# A nanobody against the strands of a DUF421 domain

A lysine projects from a strand of the target, a DUF421 domain-containing protein from a Clostridiaceae bacterium, and meets three acidic side chains of the starting nanobody. Every structure and binding outcome here is computed rather than measured.

Target: MNLERDVDRWVLQELVTYYFGLGSENMEFNVSTDHCGNLTIHASGKIPFIDELPLDELRRSLNNGRAAEVELYYGQLAEVQQGEVNLQLLGDLIDWGKVTIANDVLYISVFRNNNL

Starting nanobody: EVQLVESGGGVVQPGGSLRLSCAASGSTSGLVLMAWYRQAPGKQRELVALIYSDGLTHSADSVKGRFTISRVNAKDTVYLQMNSLRPEDTALYYCYMDTMRGGIDREYWGQGTLVTVSS

Here is the predicted structure of the unmutated complex.
């Protein structure tokens, strides 16, 4: 129970760090859980130089598969990489991520199932 | 198999209103979002508004305050209410749906409905 809420918070932290790292302005994050405790986060923000964003790599990183062992050691990894974005770690904590680009706005939605 | 059918396009004077609708037929399990895109002659297709399966919406800056996307609870039907229409809103409007099932991302597009704003 408490570990799952810690992981939910870590997912949000990585997304926020990612958007700040891209120099985003007017960021929005909507965080929700359903009745089963499944996590959904909808993120959006304007990205300077969005045409330089490696979209294929971003989509791949967010959909490379969840890793339960990373969840147990995430806090230790975060201390070592403090302040740096790690898309692989983010992808390891979620079941899937959807990336949409509209003009200069980057929309990212992530989903994490609570059956672990 | 999902098919998207748009309706509600037409010719309207500046300042007028139109309501577009898009009905999805077939299975919509795993729905992530539905959206409206538009493409004007000589321009690239652009997002107008989106609505996630949980009801959260976003609209492009160019239509914010004038266009509202909504979804009917009991059906996989999405609407675009277009108010205070301007000549630059003239475009072919496309319905879009995205689903995620078992890790498989599927995108669906309608054939489009034409909106013309002219005096």
């Amino acid at each position: 129970m408490n570990l799952e809420r810690d992981v939910d918070r870590w997912v949000l932290q990585e997304l926020v760090t990612y958007y700040f790292g891209l120099g985003s302005e007017n960021m929005e994050f909507n965080v929700s859980t359903d009745h089963c405790g499944n996590l959904t986060i909808h993120a959006s923000g304007k990205i300077p130089f969005i045409d330089e964003l490696p979209l294929d790599e971003l989509r791949r990183s967010l959909n490379n598969g969840r890793a339960a062992e990373v969840e147990l050691y995430y806090g230790q990894l975060a201390e070592v990489q403090q302040g740096e974005v790690n898309l692989q770690l983010l992808g390891d904590l979620i079941d899937w991520g959807k990336v949409t680009i509209a003009n200069d706005v980057l929309y990212i939605s992530v989903f994490r199932n609570n059956n672990l | 198999e999902v098919q998207l059918v748009e309706s509600g396009g037409g010719v309207v004077q500046p300042g007028g209103s139109l309501r577009l609708s898009c009905a999805a037929s077939g299975s919509t399990s795993g729905l992530v979002l539905m959206a409206w895109y538009r493409q004007a002659p000589g321009k690239q297709r652009e997002l107008v508004a989106l609505i996630y399966s949980d009801g959260l919406t976003h609209s492009a800056d160019s239509v914010k305050g004038r266009f509202t996307i909504s979804r009917v609870n009991a059906k996989d039907t999405v609407y675009l209410q277009m108010n205070s229409l301007r000549p630059e809103d003239t475009a072919l409007y496309y319905c879009y749906m995205d689903t995620m099932r078992g890790g498989i991302d599927r995108e669906y597009w309608g054939q489009g409905t034409l909106v013309t704003v002219s005096s």

Numbering is sequential along each chain, not by antibody convention. Each mutant is made from and compared with the working design, the best so far.

## CDR2 and its neighboring loops

The first change is Tyr52→Arg in CDR2, where the tyrosine lies against target His42 and hydrogen-bonds to target Ser109. Taken on its own, it is predicted to disfavor binding strongly. No reliable pose emerges; a flexible cation may be a poor substitute for a ring beside the histidine.

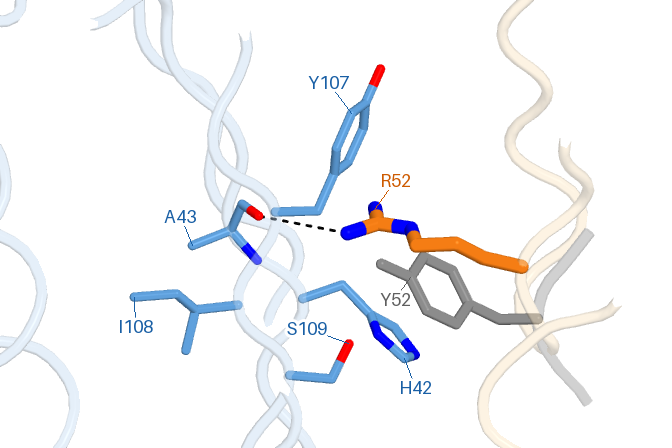
Tyr52→Arg near target His42, Tyr107 and Ser109, with the old side chain gray, the new orange and target residues blue. Dashes in these pictures mark polar contacts in a single prediction; the text counts only contacts that most of the models share.

Next comes Ser29→Glu + Met100→Val + Glu107→Asp. Ser29 in CDR1 has no lasting contact; in CDR3, Met100 rests on target Trp96 and Glu107 pairs with target Lys98. This mutant is predicted to bind less tightly than the working design. Glu29 stays free and Val100 still reaches the tryptophan, but Asp107 only grazes the lysine. The lost salt bridge may contribute, though no change is isolated.

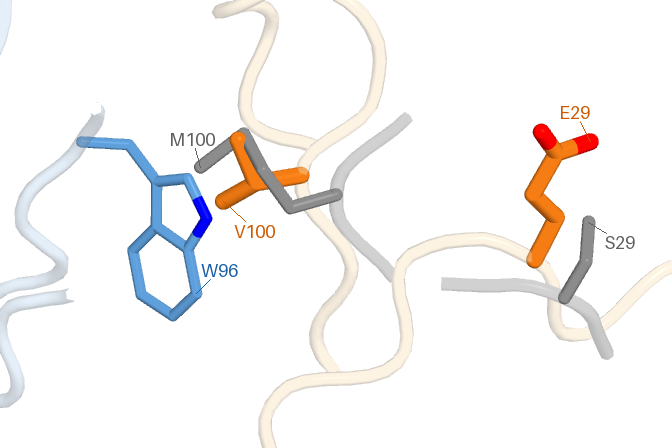
Met100→Val and Ser29→Glu, with target Trp96.

Tyr52→Asn puts a small amide in place of the ring on target His42. Predicted affinity is severely compromised, with no dependable pose. Asparagine can hydrogen-bond, but probably cannot cover the same surface.

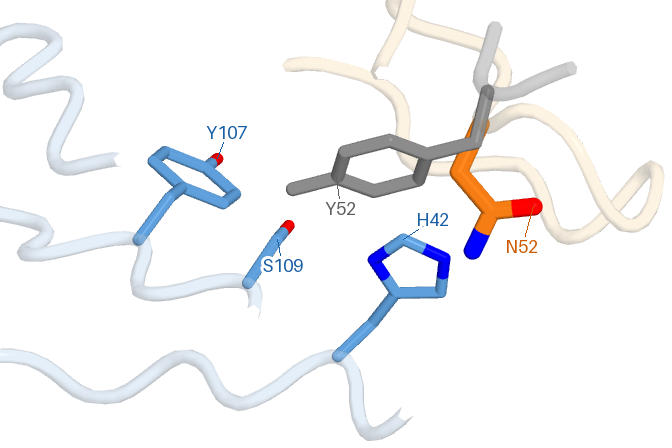
Tyr52→Asn with target His42, Tyr107 and Ser109.

Leu31→Ile + Thr57→Ile + Glu107→Asp alters two residues without lasting contacts, in CDR1 and CDR2, and shortens a partner of target Lys98. Modelled affinity is essentially neither gained nor lost, and the working design stays. None of the new residues holds a contact. Binder Tyr52 loses its bond to target Ser109, while the backbone of framework Leu47 gains one to target Asn103. Both the Ser109 bond and this salt bridge appear dispensable here.

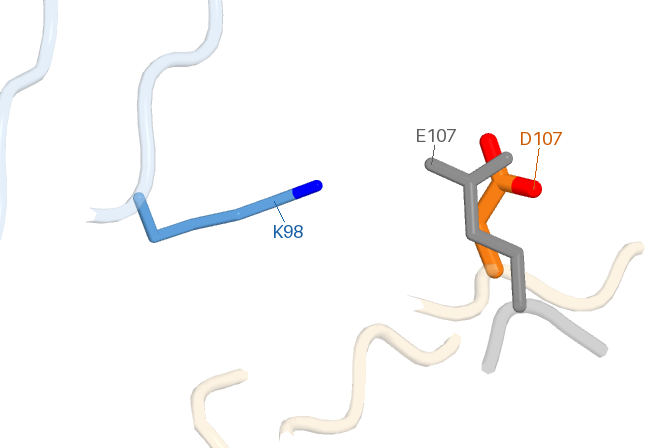
Glu107→Asp with target Lys98.

Tyr52→Leu + Asp54→Asn + His58→Lys reworks CDR2, where Tyr52 and Asp54 meet target His42 and His58 leans on target Tyr107. Introducing these changes sharply decreases predicted affinity. No convincing complex forms, and this mutant cannot apportion the blame.

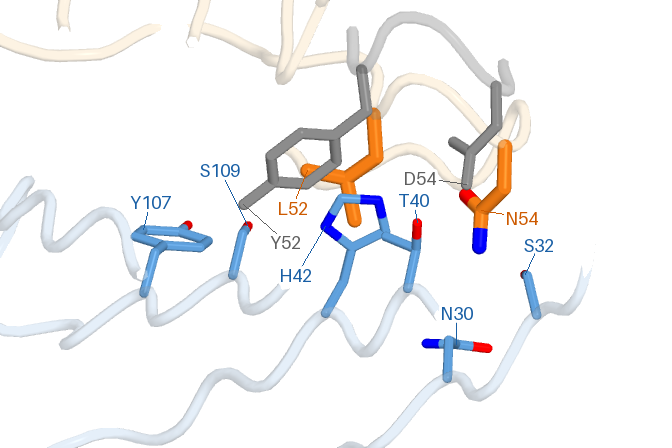
Asp54→Asn and Tyr52→Leu with target Asn30, His42 and Tyr107.

In Asp54→Tyr + Tyr96→Leu + Asp105→Lys, the first residue hydrogen-bonds to target His42, while the other two, in CDR3, respectively brush and form a salt bridge with target Lys98. The combination seems to hurt predicted binding badly. The pose becomes uncertain; placing lysine opposite lysine is one plausible cause.

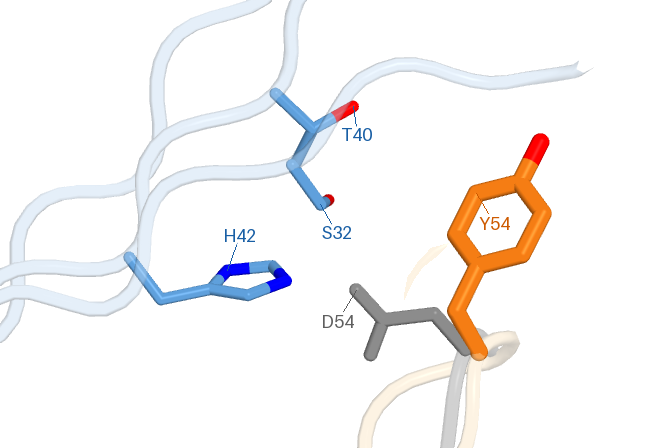
Asp54→Tyr, laid onto the earlier pose, with target Ser32, Thr40 and His42.

Tyr52→Leu now changes only the ring on target His42. By itself, it is predicted to disfavor binding heavily, leaving no trustworthy pose. Hydrophobicity alone seems insufficient, and this change could account for the earlier CDR2 triple mutant's result.

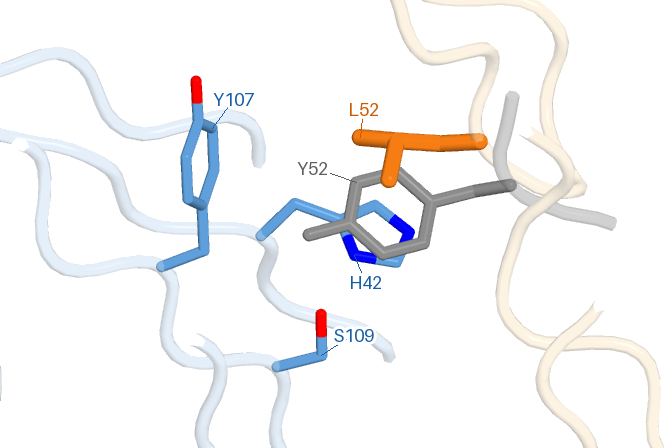
Tyr52→Leu with target His42, Tyr107 and Ser109.

## CDR3 and the flanking contacts

Asp54→Asn + Asp98→Gly + Gly102→Arg + Glu107→Asp alters a partner of target His42, two acids paired with target Lys98, and a CDR3 glycine without lasting contacts. This mutant is predicted to engage the target more tightly and becomes the working design.

Asp107 makes the salt bridge, Gly98 and Asn54 touch only lightly, and Arg102 stays free. Binder Tyr52 loses its bond to target Ser109, and framework Asp61 its salt bridge to target Lys46. These contacts do not explain the gain, although fewer acids crowding one lysine might help.

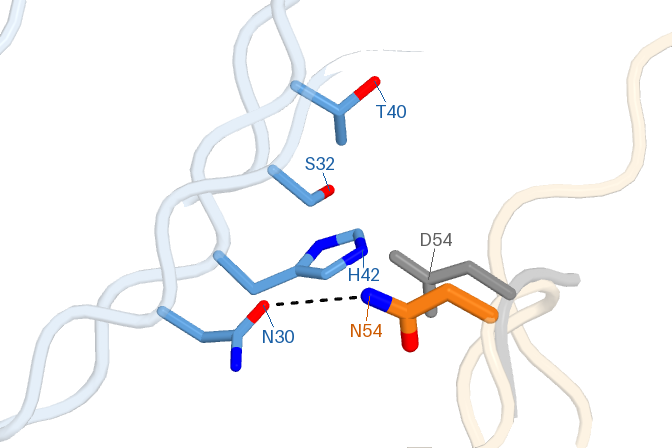
Asp54→Asn with target Asn30, Ser32, Thr40 and His42.

Thr99→Ser removes a methyl from a CDR3 residue that skims target Lys98. Predicted affinity is about unaltered, so the change is not kept. Serine touches just as lightly, suggesting the methyl does little. Binder Asp61 regains its salt bridge, and binder Tyr96 hydrogen-bonds to the target's Lys98.

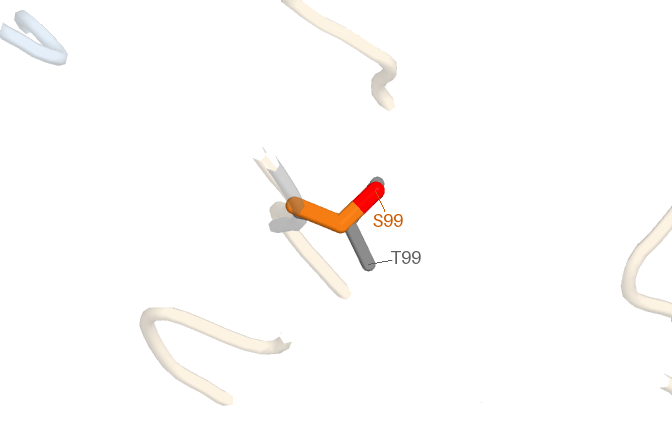
Thr99→Ser, with no target residue close enough to draw.

Leu33→Tyr + Leu50→Tyr + Tyr52→Gln changes a CDR1 residue brushing target Thr100 and two CDR2 residues resting on target Tyr107 and His42, respectively. Much of the predicted affinity is lost, and the pose is unresolved. Removing the ring at binder position 52 may suffice, though the added tyrosines could also crowd the interface.

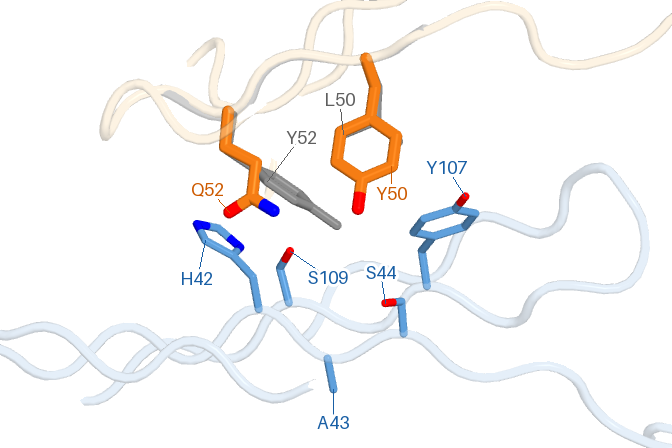
Tyr52→Gln and Leu50→Tyr, laid onto the earlier pose, with target His42, Tyr107 and Ser109.

Met100→Ile branches the side chain lying on target Trp96 and Lys98. Introducing it decreases predicted affinity. Yet isoleucine keeps both contacts and adds target Asn63, while binder Leu33 and Tyr96 engage target Lys98 and binder Asp105 reaches target Arg59. The contacts leave this decline unexplained.

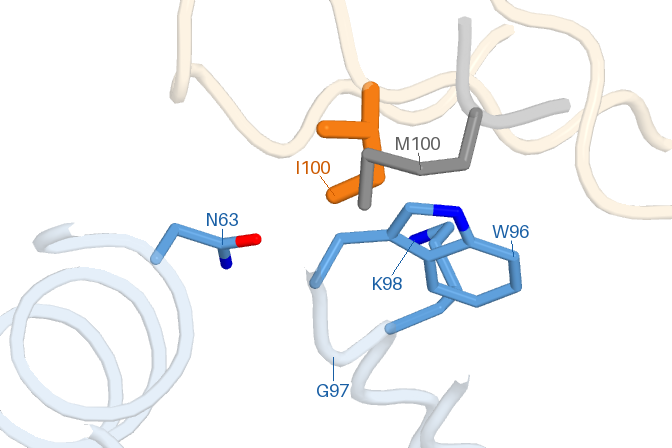
Met100→Ile with target Asn63, Trp96 and Lys98.

## CDR1 and the contacts across the strands

Ser29→Glu, this time alone, adds charge at a position with no lasting target contact. The change seems to help predicted binding and joins the working design. Glutamate makes no lasting contact either, so any benefit is presumably indirect, perhaps through electrostatics or loop shape.

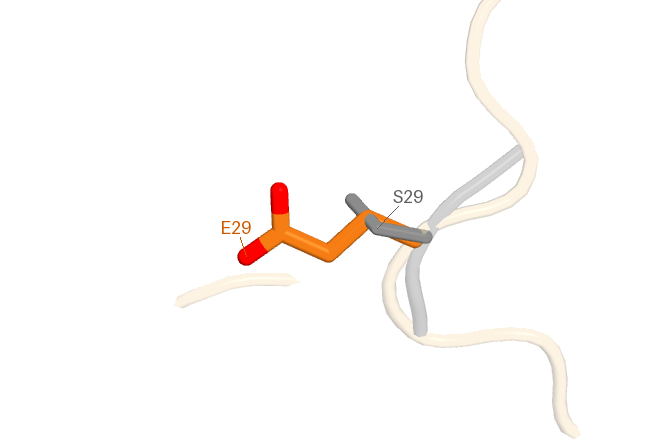
Ser29→Glu, with no target residue near enough to show.

The next mutant is Tyr52→Thr + Asn54→Ser + Tyr96→Gln + Asp107→Tyr. In order, the old residues cover target His42, now hydrogen-bond to target Asn30, graze target Lys98 and Thr100, and pair with that lysine. Together, the changes are predicted to disfavor binding strongly. No reliable pose remains, possibly because both the histidine and the lysine lose partners.

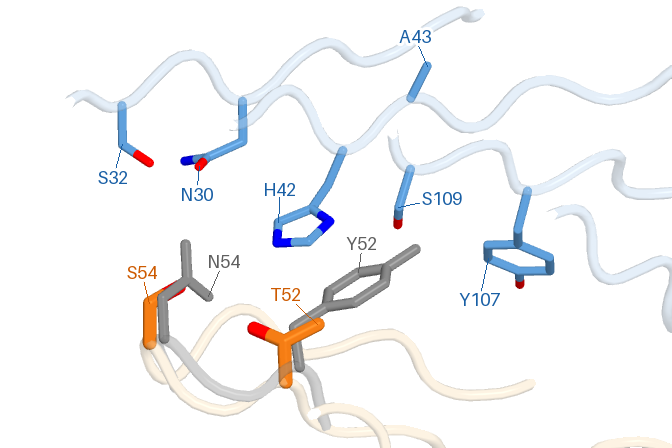
Asn54→Ser and Tyr52→Thr, laid onto the earlier pose, with target Asn30, Ser32 and His42.

Tyr52→Trp + Asp105→Asn + Asp107→Glu enlarges the ring on target His42 and alters both acids paired with target Lys98. This binder is expected to engage far less tightly than the working design, and its placement is uncertain. Tryptophan may be too bulky, but the neutralized acid confounds that reading.

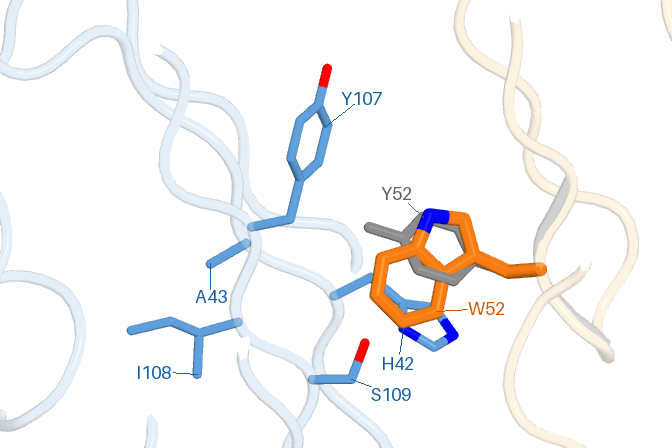
Tyr52→Trp, laid onto the earlier pose, with target His42, Tyr107 and Ser109.

Leu31→Ile + Asn54→Asp + Met100→Val changes a noncontacting CDR1 residue, the amide bonded to target Asn30, and the methionine on target Trp96 and Lys98. Predicted affinity is improved, and all three are carried forward.

Ile31 stays free, the restored Asp54 touches and hydrogen-bonds to target His42, and Val100 keeps both of methionine's contacts. Binder Leu33 settles against target Lys98, and binder Tyr96 hydrogen-bonds to target Lys98 and Thr100. Backbone bonds from binder Leu47 and Arg106, to target Asn103 and Lys98 respectively, disappear. The new side-chain bonds may outweigh those losses, but no single change earns the credit.

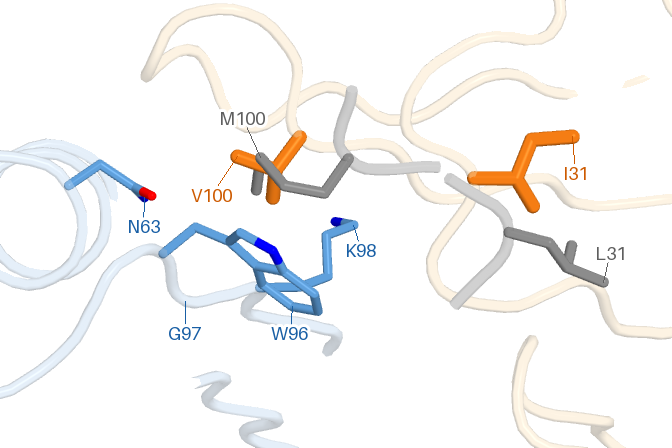
Met100→Val and Leu31→Ile with target Asn63, Trp96 and Lys98.

In Tyr52→Ser + Leu56→Asp + Asp107→Glu, the tyrosine covers target His42, the CDR2 leucine lies on target Asn30 and His42, and the aspartate now bridges target Arg59 and Lys98. Predicted affinity falls steeply, and no credible pose survives. Stripping two packing side chains from the histidine is a likely cause.

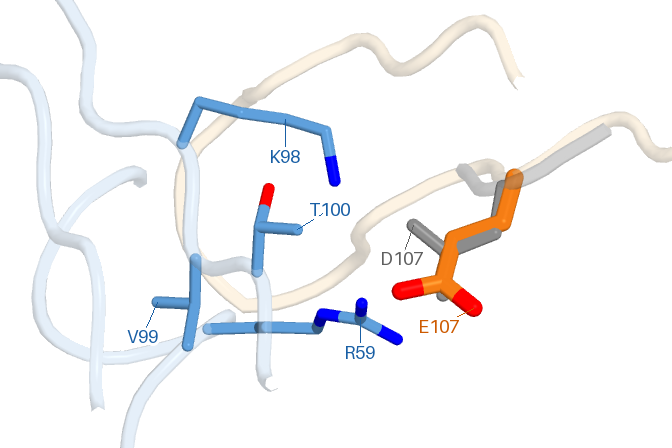
Asp107→Glu, laid onto the earlier pose, with target Arg59, Lys98 and Thr100.

## The interface as a whole

The best design carries Ser29→Glu + Leu31→Ile + Asp98→Gly + Met100→Val + Gly102→Arg + Glu107→Asp. It is predicted to bind far better than the start, with a confidently modelled interface.

Final nanobody: EVQLVESGGGVVQPGGSLRLSCAASGSTEGIVLMAWYRQAPGKQRELVALIYSDGLTHSADSVKGRFTISRVNAKDTVYLQMNSLRPEDTALYYCYMGTVRRGIDRDYWGQGTLVTVSS

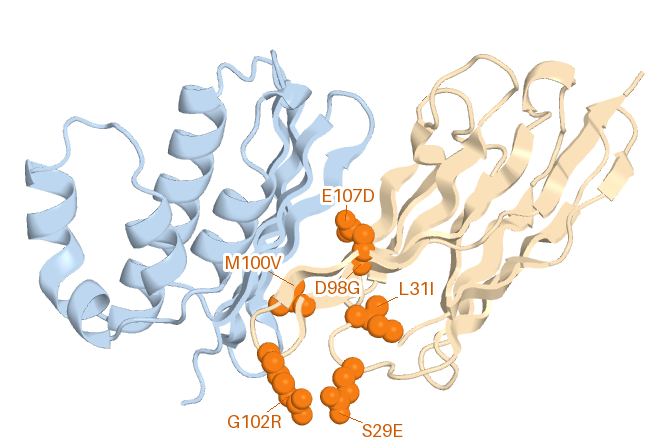
The final complex, with the target pale blue, the binder pale orange and side chains that differ from the start as orange spheres.

Around target His42, the predictions favor binder Tyr52, supported by Asp54 and Leu56. The ring seems to matter more than its bond to target Ser109. Every mutant replacing it fares far worse, although only arginine, asparagine and leucine are tested alone.

Around target Lys98 and Arg59, the favored design places aspartates at binder positions 105 and 107, with Tyr96 hydrogen-bonding to the lysine and target Thr100. A third acid at binder position 98 appears unnecessary. Nonpolar side chains complete the fit: binder Val32 and Val100 on target Trp96 and Lys98, Leu33 on that lysine, and Leu47 and Leu50 on target Tyr107. Away from the contacts, glutamate is favored at binder position 29.

The predictions argue against replacing binder Tyr52, against isoleucine at binder position 100 and, less certainly, against removing the charge at binder position 105 or 107.